# Side-chain preferences at an antibody interface with a KTSC domain-containing protein

The starting design was an antibody Fv modelled against a KTSC domain-containing protein from Mesorhizobium, with both chains contacting the target.

Target sequence: MPVQKAAALEPERYTVYCADDRIEVSFWDIEQMKVRAGSNVCQFQSYTSYSNALNFAQKNFGGEGATCSC

Starting design: VH: QVQLVESGGGVVQPGRSLRLSCAASGFTLSDYNMHWVRQTPDRGLEWVAIIKLKEGNPFYADSVKGRFTISRDNYKNTLYLQMNSLRAEDTAVYFCARLVAQKTSDDDFEYWGQGTLVTVSS VL: DIQMTQSPSTLSASVGDRVTITCRASQSIRRYLAWYQQKPGKAPKLLIYKASNLDTGVPSRFSGSGSGTEFTLTISGLQPDDFVTYYCLQDKNPFTFGQGTKVEIK

Predicted structure:
Amino acid sequence: MPVQKAAALEPERYTVYCADDRIEVSFWDIEQMKVRAGSNVCQFQSYTSYSNALNFAQKNFGGEGATCSC
Amino acid sequence: QVQLVESGGGVVQPGRSLRLSCAASGFTLSDYNMHWVRQTPDRGLEWVAIIKLKEGNPFYADSVKGRFTISRDNYKNTLYLQMNSLRAEDTAVYFCARLVAQKTSDDDFEYWGQGTLVTVSS
Amino acid sequence: DIQMTQSPSTLSASVGDRVTITCRASQSIRRYLAWYQQKPGKAPKLLIYKASNLDTGVPSRFSGSGSGTEFTLTISGLQPDDFVTYYCLQDKNPFTFGQGTKVEIK
């Protein structure tokens, strides 16, 4: 039987996506993002910190709103 | 038919803790993203927390992060908000809600409870 | 958090009027905006999602528009039941309500 800690919580997660040809950082998973932004969505990297996800988006793509493609 | 019923509100002193409950019927809680939203007459509506469907990843407003914990008991079909280190500004009516941020069909309806009052006062 | 500035705070109008309520976001939220109506003593009710999509059962006199940082809710031909409070909600990251607009009878 699995060891279970009292009320263990899943961590917050922020993922960098290309959604509708723009870079977007979101806490939604990829299936939810496809509902929000359309089926042309791909993901790059996830972080437990929103600012770390934004830094990744800035350094690698020019920030949220930058043009991208899947 | 879908119903959400909050309970556990009351008057507490600053620094104390309180746990709110939201009993759900007519649907399975873990199939939906579930939220806590609070309201005061002067500040209006303020979003507090979400617990995501299935996996249960929680997210919090900055004003409550580190002090409040959202959770659910899938057996009891009940949503919880554990509120620690309560402050006067936490005084509000607290609603649990099934919000439809990502509506995909006409059958995706929002549901809100009636609210439960929390008063944090010396 | 993304700040939402809703204007006006209070709006006086007559039955039959066309009114417009505005929300501005502190950064682009694309079309991730919803509008809510709240009657006294009741929970909020969703009107518009994804900036312009009417929720099921909402009368067609309600409409929404905008993207990016500026959004409007328009009520064409105000009815007596419309003299209540309206809120916008950004759901891009994570969730922020505007401060509300109370629509009052002139």

Every structure and outcome described here was a computational prediction, and none came from an experiment. Binder residues carry the prefix H: (heavy) or L: (light), target residues carry none, and numbering runs sequentially along each chain.

The target's Phe27 and Trp28 lay against a surface formed by H:Asn33, H:Ile50, H:Phe59, L:Pro94 and L:Phe95. Its Arg36 formed a salt bridge with L:Asp91 and was flanked by L:Tyr32, L:Lys50 and H:Gln102. Further salt bridges joined L:Arg30 to Asp20 and Glu24, L:Lys92 to Glu64, and H:Lys65 to Glu12.

## The Glu10 loop and Arg36

In round 1, H:N57T + H:Q102E was predicted to be neutral. H:Thr57 rested against Glu10 in place of the asparagine's hydrogen bond to the Pro11 backbone. H:Glu102 only grazed Arg36, against which the glutamine had packed, so the added charge yielded no salt bridge.

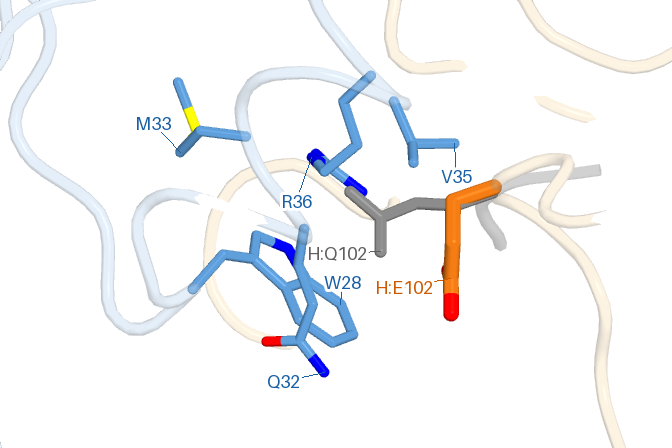
H:Q102E is shown near Trp28, Val35 and Arg36, with the old side chain gray, the new one orange and target residues blue. In every panel, a dashed line is a polar contact in that particular model; only those that persist from model to model count as bonds in the text.

Round 2, H:E55G + H:N57S, also left predicted binding about the same. H:Glu55 had made only glancing contact with Glu10 and Arg13, so its removal probably cost little. Serine, like threonine, exchanged the Pro11 hydrogen bond for packing against Glu10.

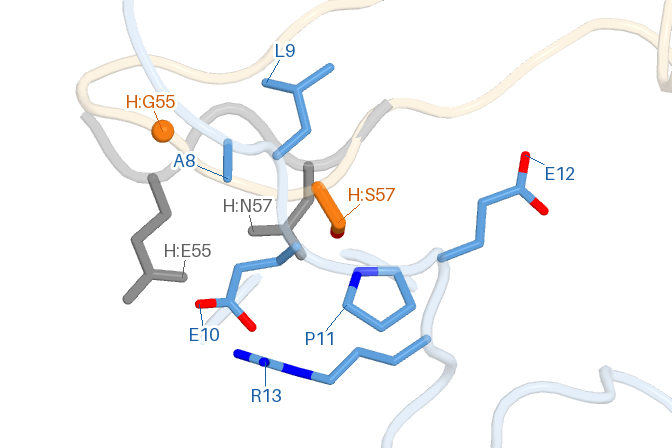
H:E55G + H:N57S is shown beside the target segment from Ala8 to Arg13.

The round 3 pair, H:N33L + L:D91Q, was predicted to be deleterious. No reliable pose emerged, leaving the new contacts unknown. Glutamine cannot reproduce the aspartate's salt bridge to Arg36, a plausible cause, although replacing H:Asn33 beside Trp28 may also have mattered.

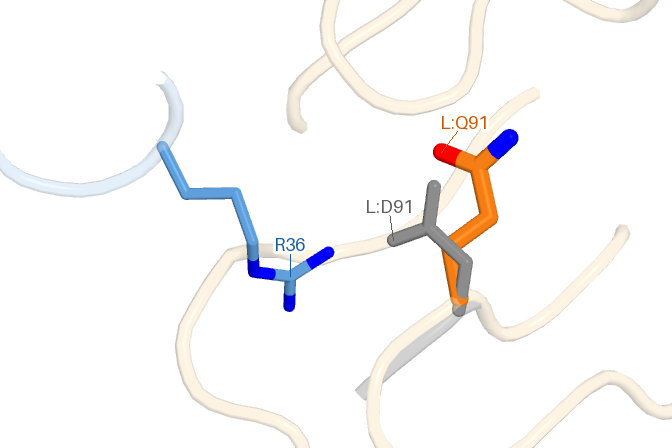
L:D91Q is shown with Arg36.

## CDR-L1 and CDR-H2

In round 4, L:R30H + L:Y32D was predicted to impair binding. Histidine lost the arginine's salt bridges and found no stable contact. L:Asp32 paired with Arg36, but put a negative charge beside Glu24, formerly the tyrosine's hydrogen-bond partner. Both substitutions probably made the loop a poorer match for this acidic patch.

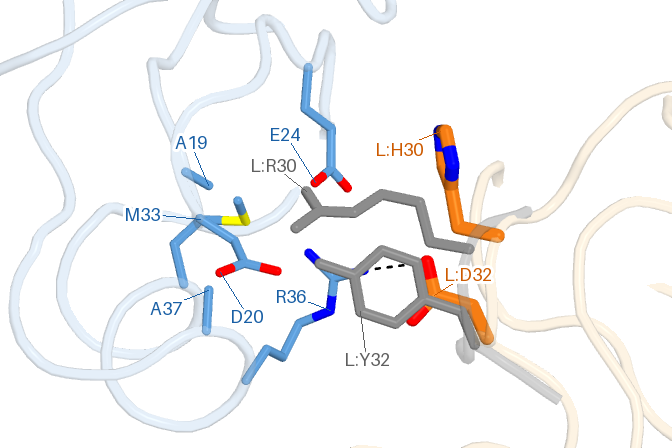
L:R30H + L:Y32D is shown with Asp20, Glu24 and Arg36.

H:K52L, tried alone in round 5, was predicted to be neutral. The lysine's hydrogen bond to the Phe27 backbone gave way to leucine packing against Phe27 and Trp28, apparently an even trade. The starting design remained the current lead.

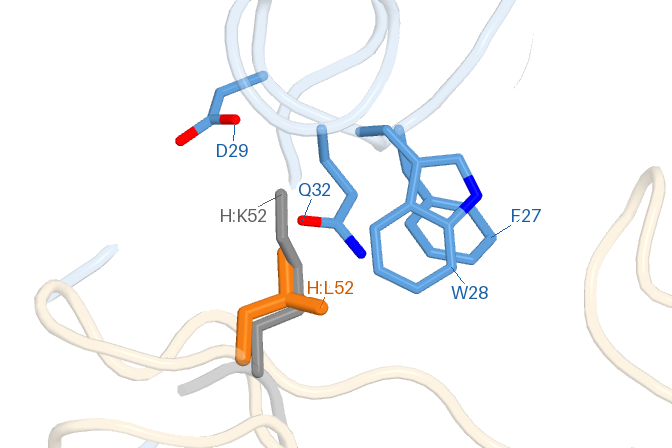
H:K52L is shown beside Phe27 and Trp28.

Round 6 introduced L:R30Y, which was predicted to improve binding and was carried forward. Arginine had engaged Asp20, Glu24 and the Ala19 backbone, whereas tyrosine hydrogen-bonded to Asp20 and lay against Arg22. An uncharged ring may have suited a patch that contained a basic residue among its acids.

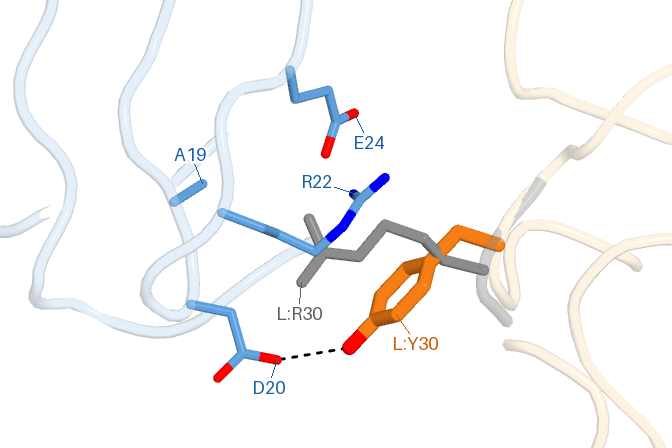
L:R30Y is shown with Ala19, Asp20, Arg22 and Glu24.

In round 7, H:K52L + H:F59N was predicted to be beneficial, and both substitutions entered the current lead. Leucine again covered Phe27 and Trp28. H:Asn59 hydrogen-bonded to Tyr14, replacing the phenylalanine's packing against Glu12, Tyr14 and Phe27, while H:Asn57 gained a hydrogen bond to Arg13. The earlier neutrality of H:K52L suggested a role for the smaller, polar residue at H:59, but that substitution was never tested alone.

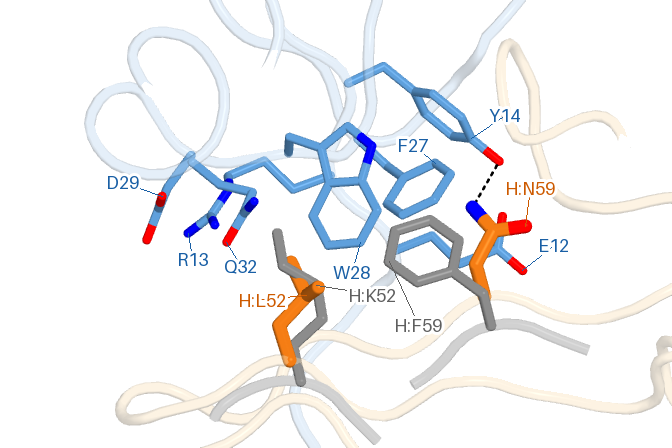
H:K52L + H:F59N is shown with Glu12, Arg13, Tyr14, Phe27 and Trp28.

## Around Trp28 and Tyr50

H:N33L + H:G56Y, in round 8, was predicted to be strongly deleterious. Leucine kept the Trp28 contact and reached Gln32, while tyrosine found no lasting partner where glycine had brushed Glu10. The salt bridge from H:Glu55 to Arg13 disappeared, as did H:Pro58 packing against Glu10 and Pro11. Losing glycine's backbone freedom may have distorted CDR-H2, although the leucine could not be excluded as a cause.

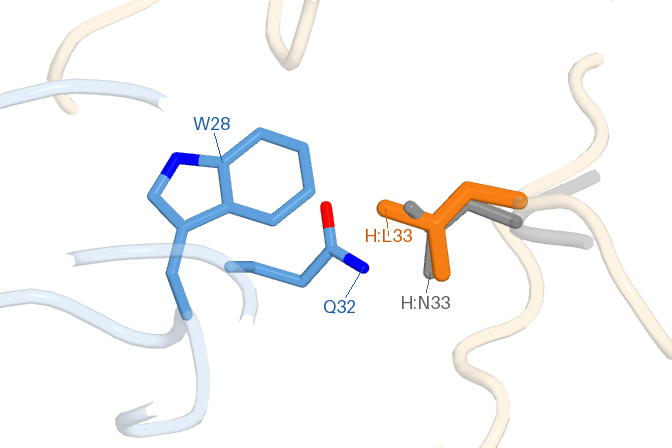
H:N33L is shown beside Trp28 and Gln32.

Round 9 combined L:Y30F + L:F95N, with a neutral predicted effect, and was not retained. L:Phe30 preserved the packing against Arg22 and added Glu24 and Gly65, hinting that the ring mattered more than the hydroxyl. L:Asn95 gave up contact with Phe27 and Trp28, a loss either tolerated or offset elsewhere.

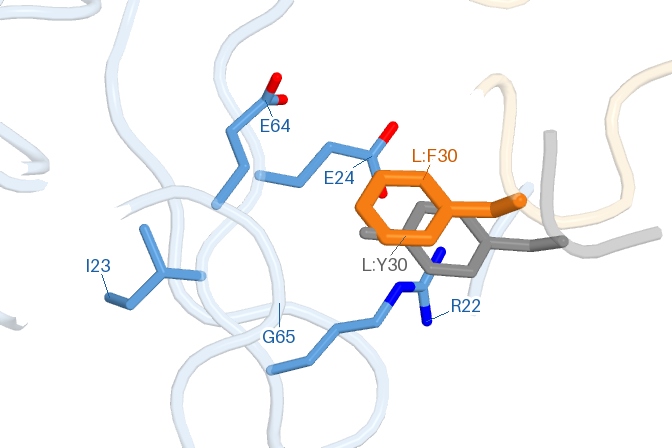
L:Y30F is shown with Arg22, Glu24 and Gly65.

In round 10, H:I50L + L:N93R was predicted to impair binding. H:Leu50 kept the isoleucine's contact with Phe27 but lost Trp28. L:Arg93 retained the asparagine's hydrogen bond and packing with Tyr50 and added a salt bridge to Glu64. Poorer coverage of Trp28 may have outweighed that gain, but the contacts did not settle the cause.

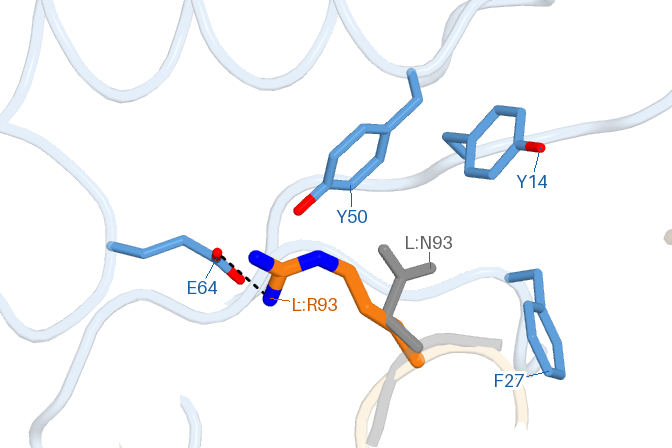
L:N93R is shown with Tyr50 and Glu64.

The substitutions of round 11, H:G56P + L:N93I, were predicted to impair binding severely, and no dependable pose was obtained. Proline restricts the backbone where glycine had been flexible, and an isoleucine side chain cannot hydrogen-bond to Tyr50. Either could have been responsible.

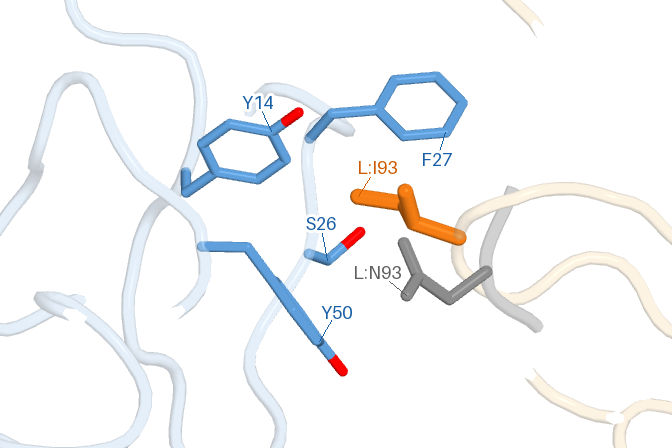
L:N93I is shown with Tyr14, Phe27 and Tyr50.

## Glu24 and the Arg36 helix

Round 12 tested L:Y32H alone, and it was predicted to be strongly deleterious. Tyrosine had hydrogen-bonded to Arg22 and Glu24 while packing against Glu24 and Arg36. Histidine engaged only Arg36, and neighbouring L:Tyr30 lost Arg22. The smaller ring seemed unable to span the gap between strand and helix.

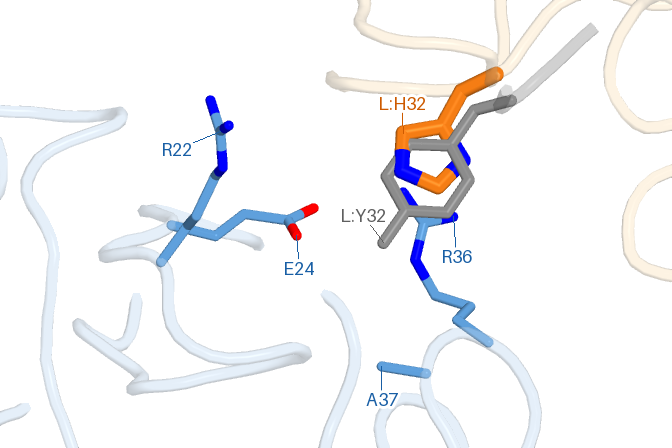
L:Y32H is shown with Arg22, Glu24, Arg36 and Ala37.

In round 13, H:K103L + L:Y32W was predicted to improve binding, and the variant became the current lead. H:Leu103 packed against Gln32 and Val35, where lysine had made no persistent contact. Tryptophan lost the hydrogen bond to Arg22 but kept that to Glu24, and extended the packing from Glu24 and Arg36 to Ala37. Both placed more nonpolar surface against the helix, a likely benefit that could not be apportioned between them.

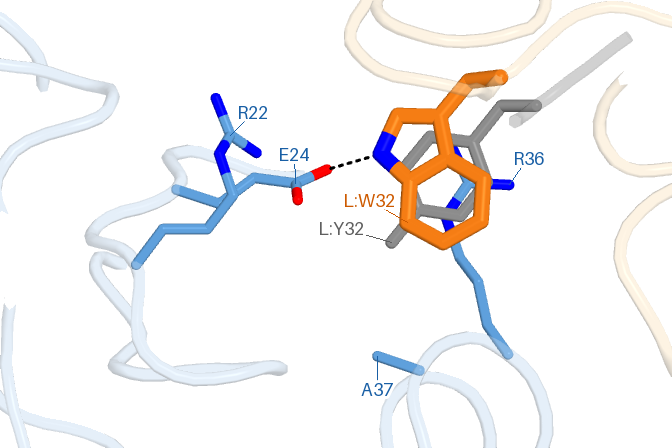
L:Y32W is shown with Arg22, Glu24, Arg36 and Ala37.

L:W32D followed in round 14 and was predicted to impair binding greatly. As in round 4, aspartate formed a salt bridge with Arg36 but sat close to Glu24. The binder shifted, and CDR-H2 lost contacts with Pro11, Arg13 and Phe27. Charge repulsion and loss of the ring probably outweighed the new ion pair.

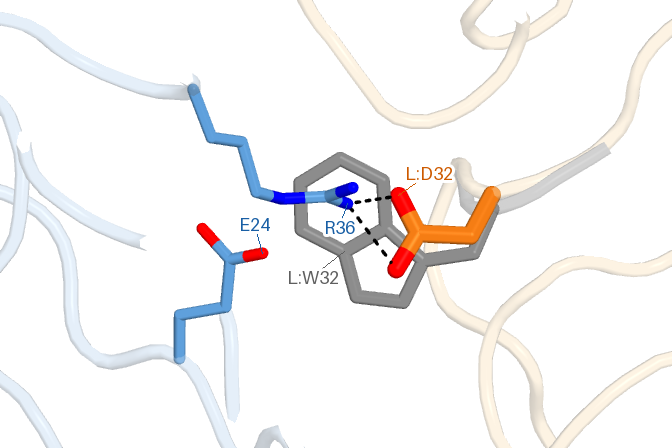
L:W32D is shown with Glu24 and Arg36, with the old binder superimposed on the new pose.

In round 15, L:Y30T was predicted to be highly deleterious. Threonine hydrogen-bonded to Glu24 and touched Glu64, abandoning the tyrosine's partners, Asp20 and Arg22. The binder moved, drawing H:Asn33 and H:Ile50 off Trp28. A short side chain apparently lacked the reach to anchor this edge of the interface.

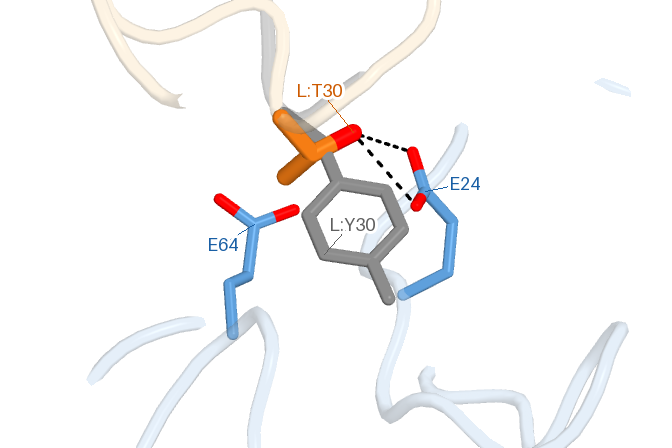
L:Y30T is shown with Glu24 and Glu64, with the old binder superimposed on the new pose.

## The interface as a whole

The best design was that of round 13, carrying H:K52L + H:F59N + H:K103L + L:R30Y + L:Y32W. It was predicted to be a large improvement on the start, and its interface was modelled with confidence.

Final design: VH: QVQLVESGGGVVQPGRSLRLSCAASGFTLSDYNMHWVRQTPDRGLEWVAIILLKEGNPNYADSVKGRFTISRDNYKNTLYLQMNSLRAEDTAVYFCARLVAQLTSDDDFEYWGQGTLVTVSS VL: DIQMTQSPSTLSASVGDRVTITCRASQSIYRWLAWYQQKPGKAPKLLIYKASNLDTGVPSRFSGSGSGTEFTLTISGLQPDDFVTYYCLQDKNPFTFGQGTKVEIK

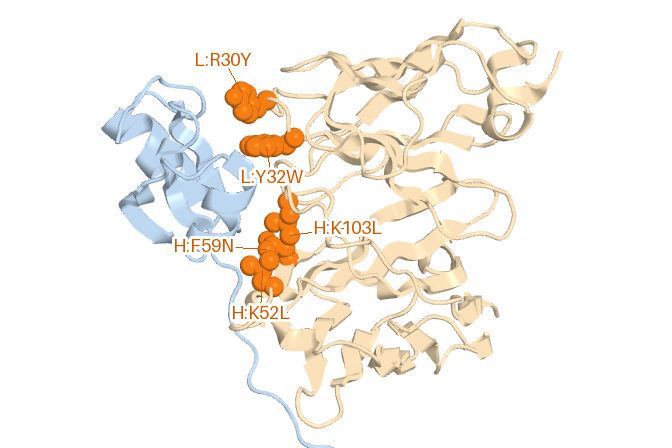
The final complex is shown with the target pale blue, the binder pale orange and side chains that differ from the start as orange spheres.

The predictions favored large aromatic side chains in CDR-L1: tyrosine, or possibly phenylalanine, at L:30 against Arg22, and tryptophan or tyrosine at L:32 between Glu24 and Arg36. The preferred design covered Phe27 and Trp28 with nonpolar residues at H:50, H:52, L:94 and L:95, although L:95 appeared replaceable, and set leucine at H:103 against Val35. Around this core it placed polar partners: L:Asp91 for Arg36, L:Lys92 for Glu64, H:Glu55 and H:Asn57 for Arg13, and H:Asn59 for Tyr14.

The predictions most clearly disfavored aspartate or histidine at L:32 and threonine at L:30. Paired substitutions argued, less directly, against replacing H:Asn33, H:Ile50, H:Gly56, L:Asp91 or L:Asn93. Overall, they favored rings that could both pack and hydrogen-bond over salt bridges gained at the expense of packing.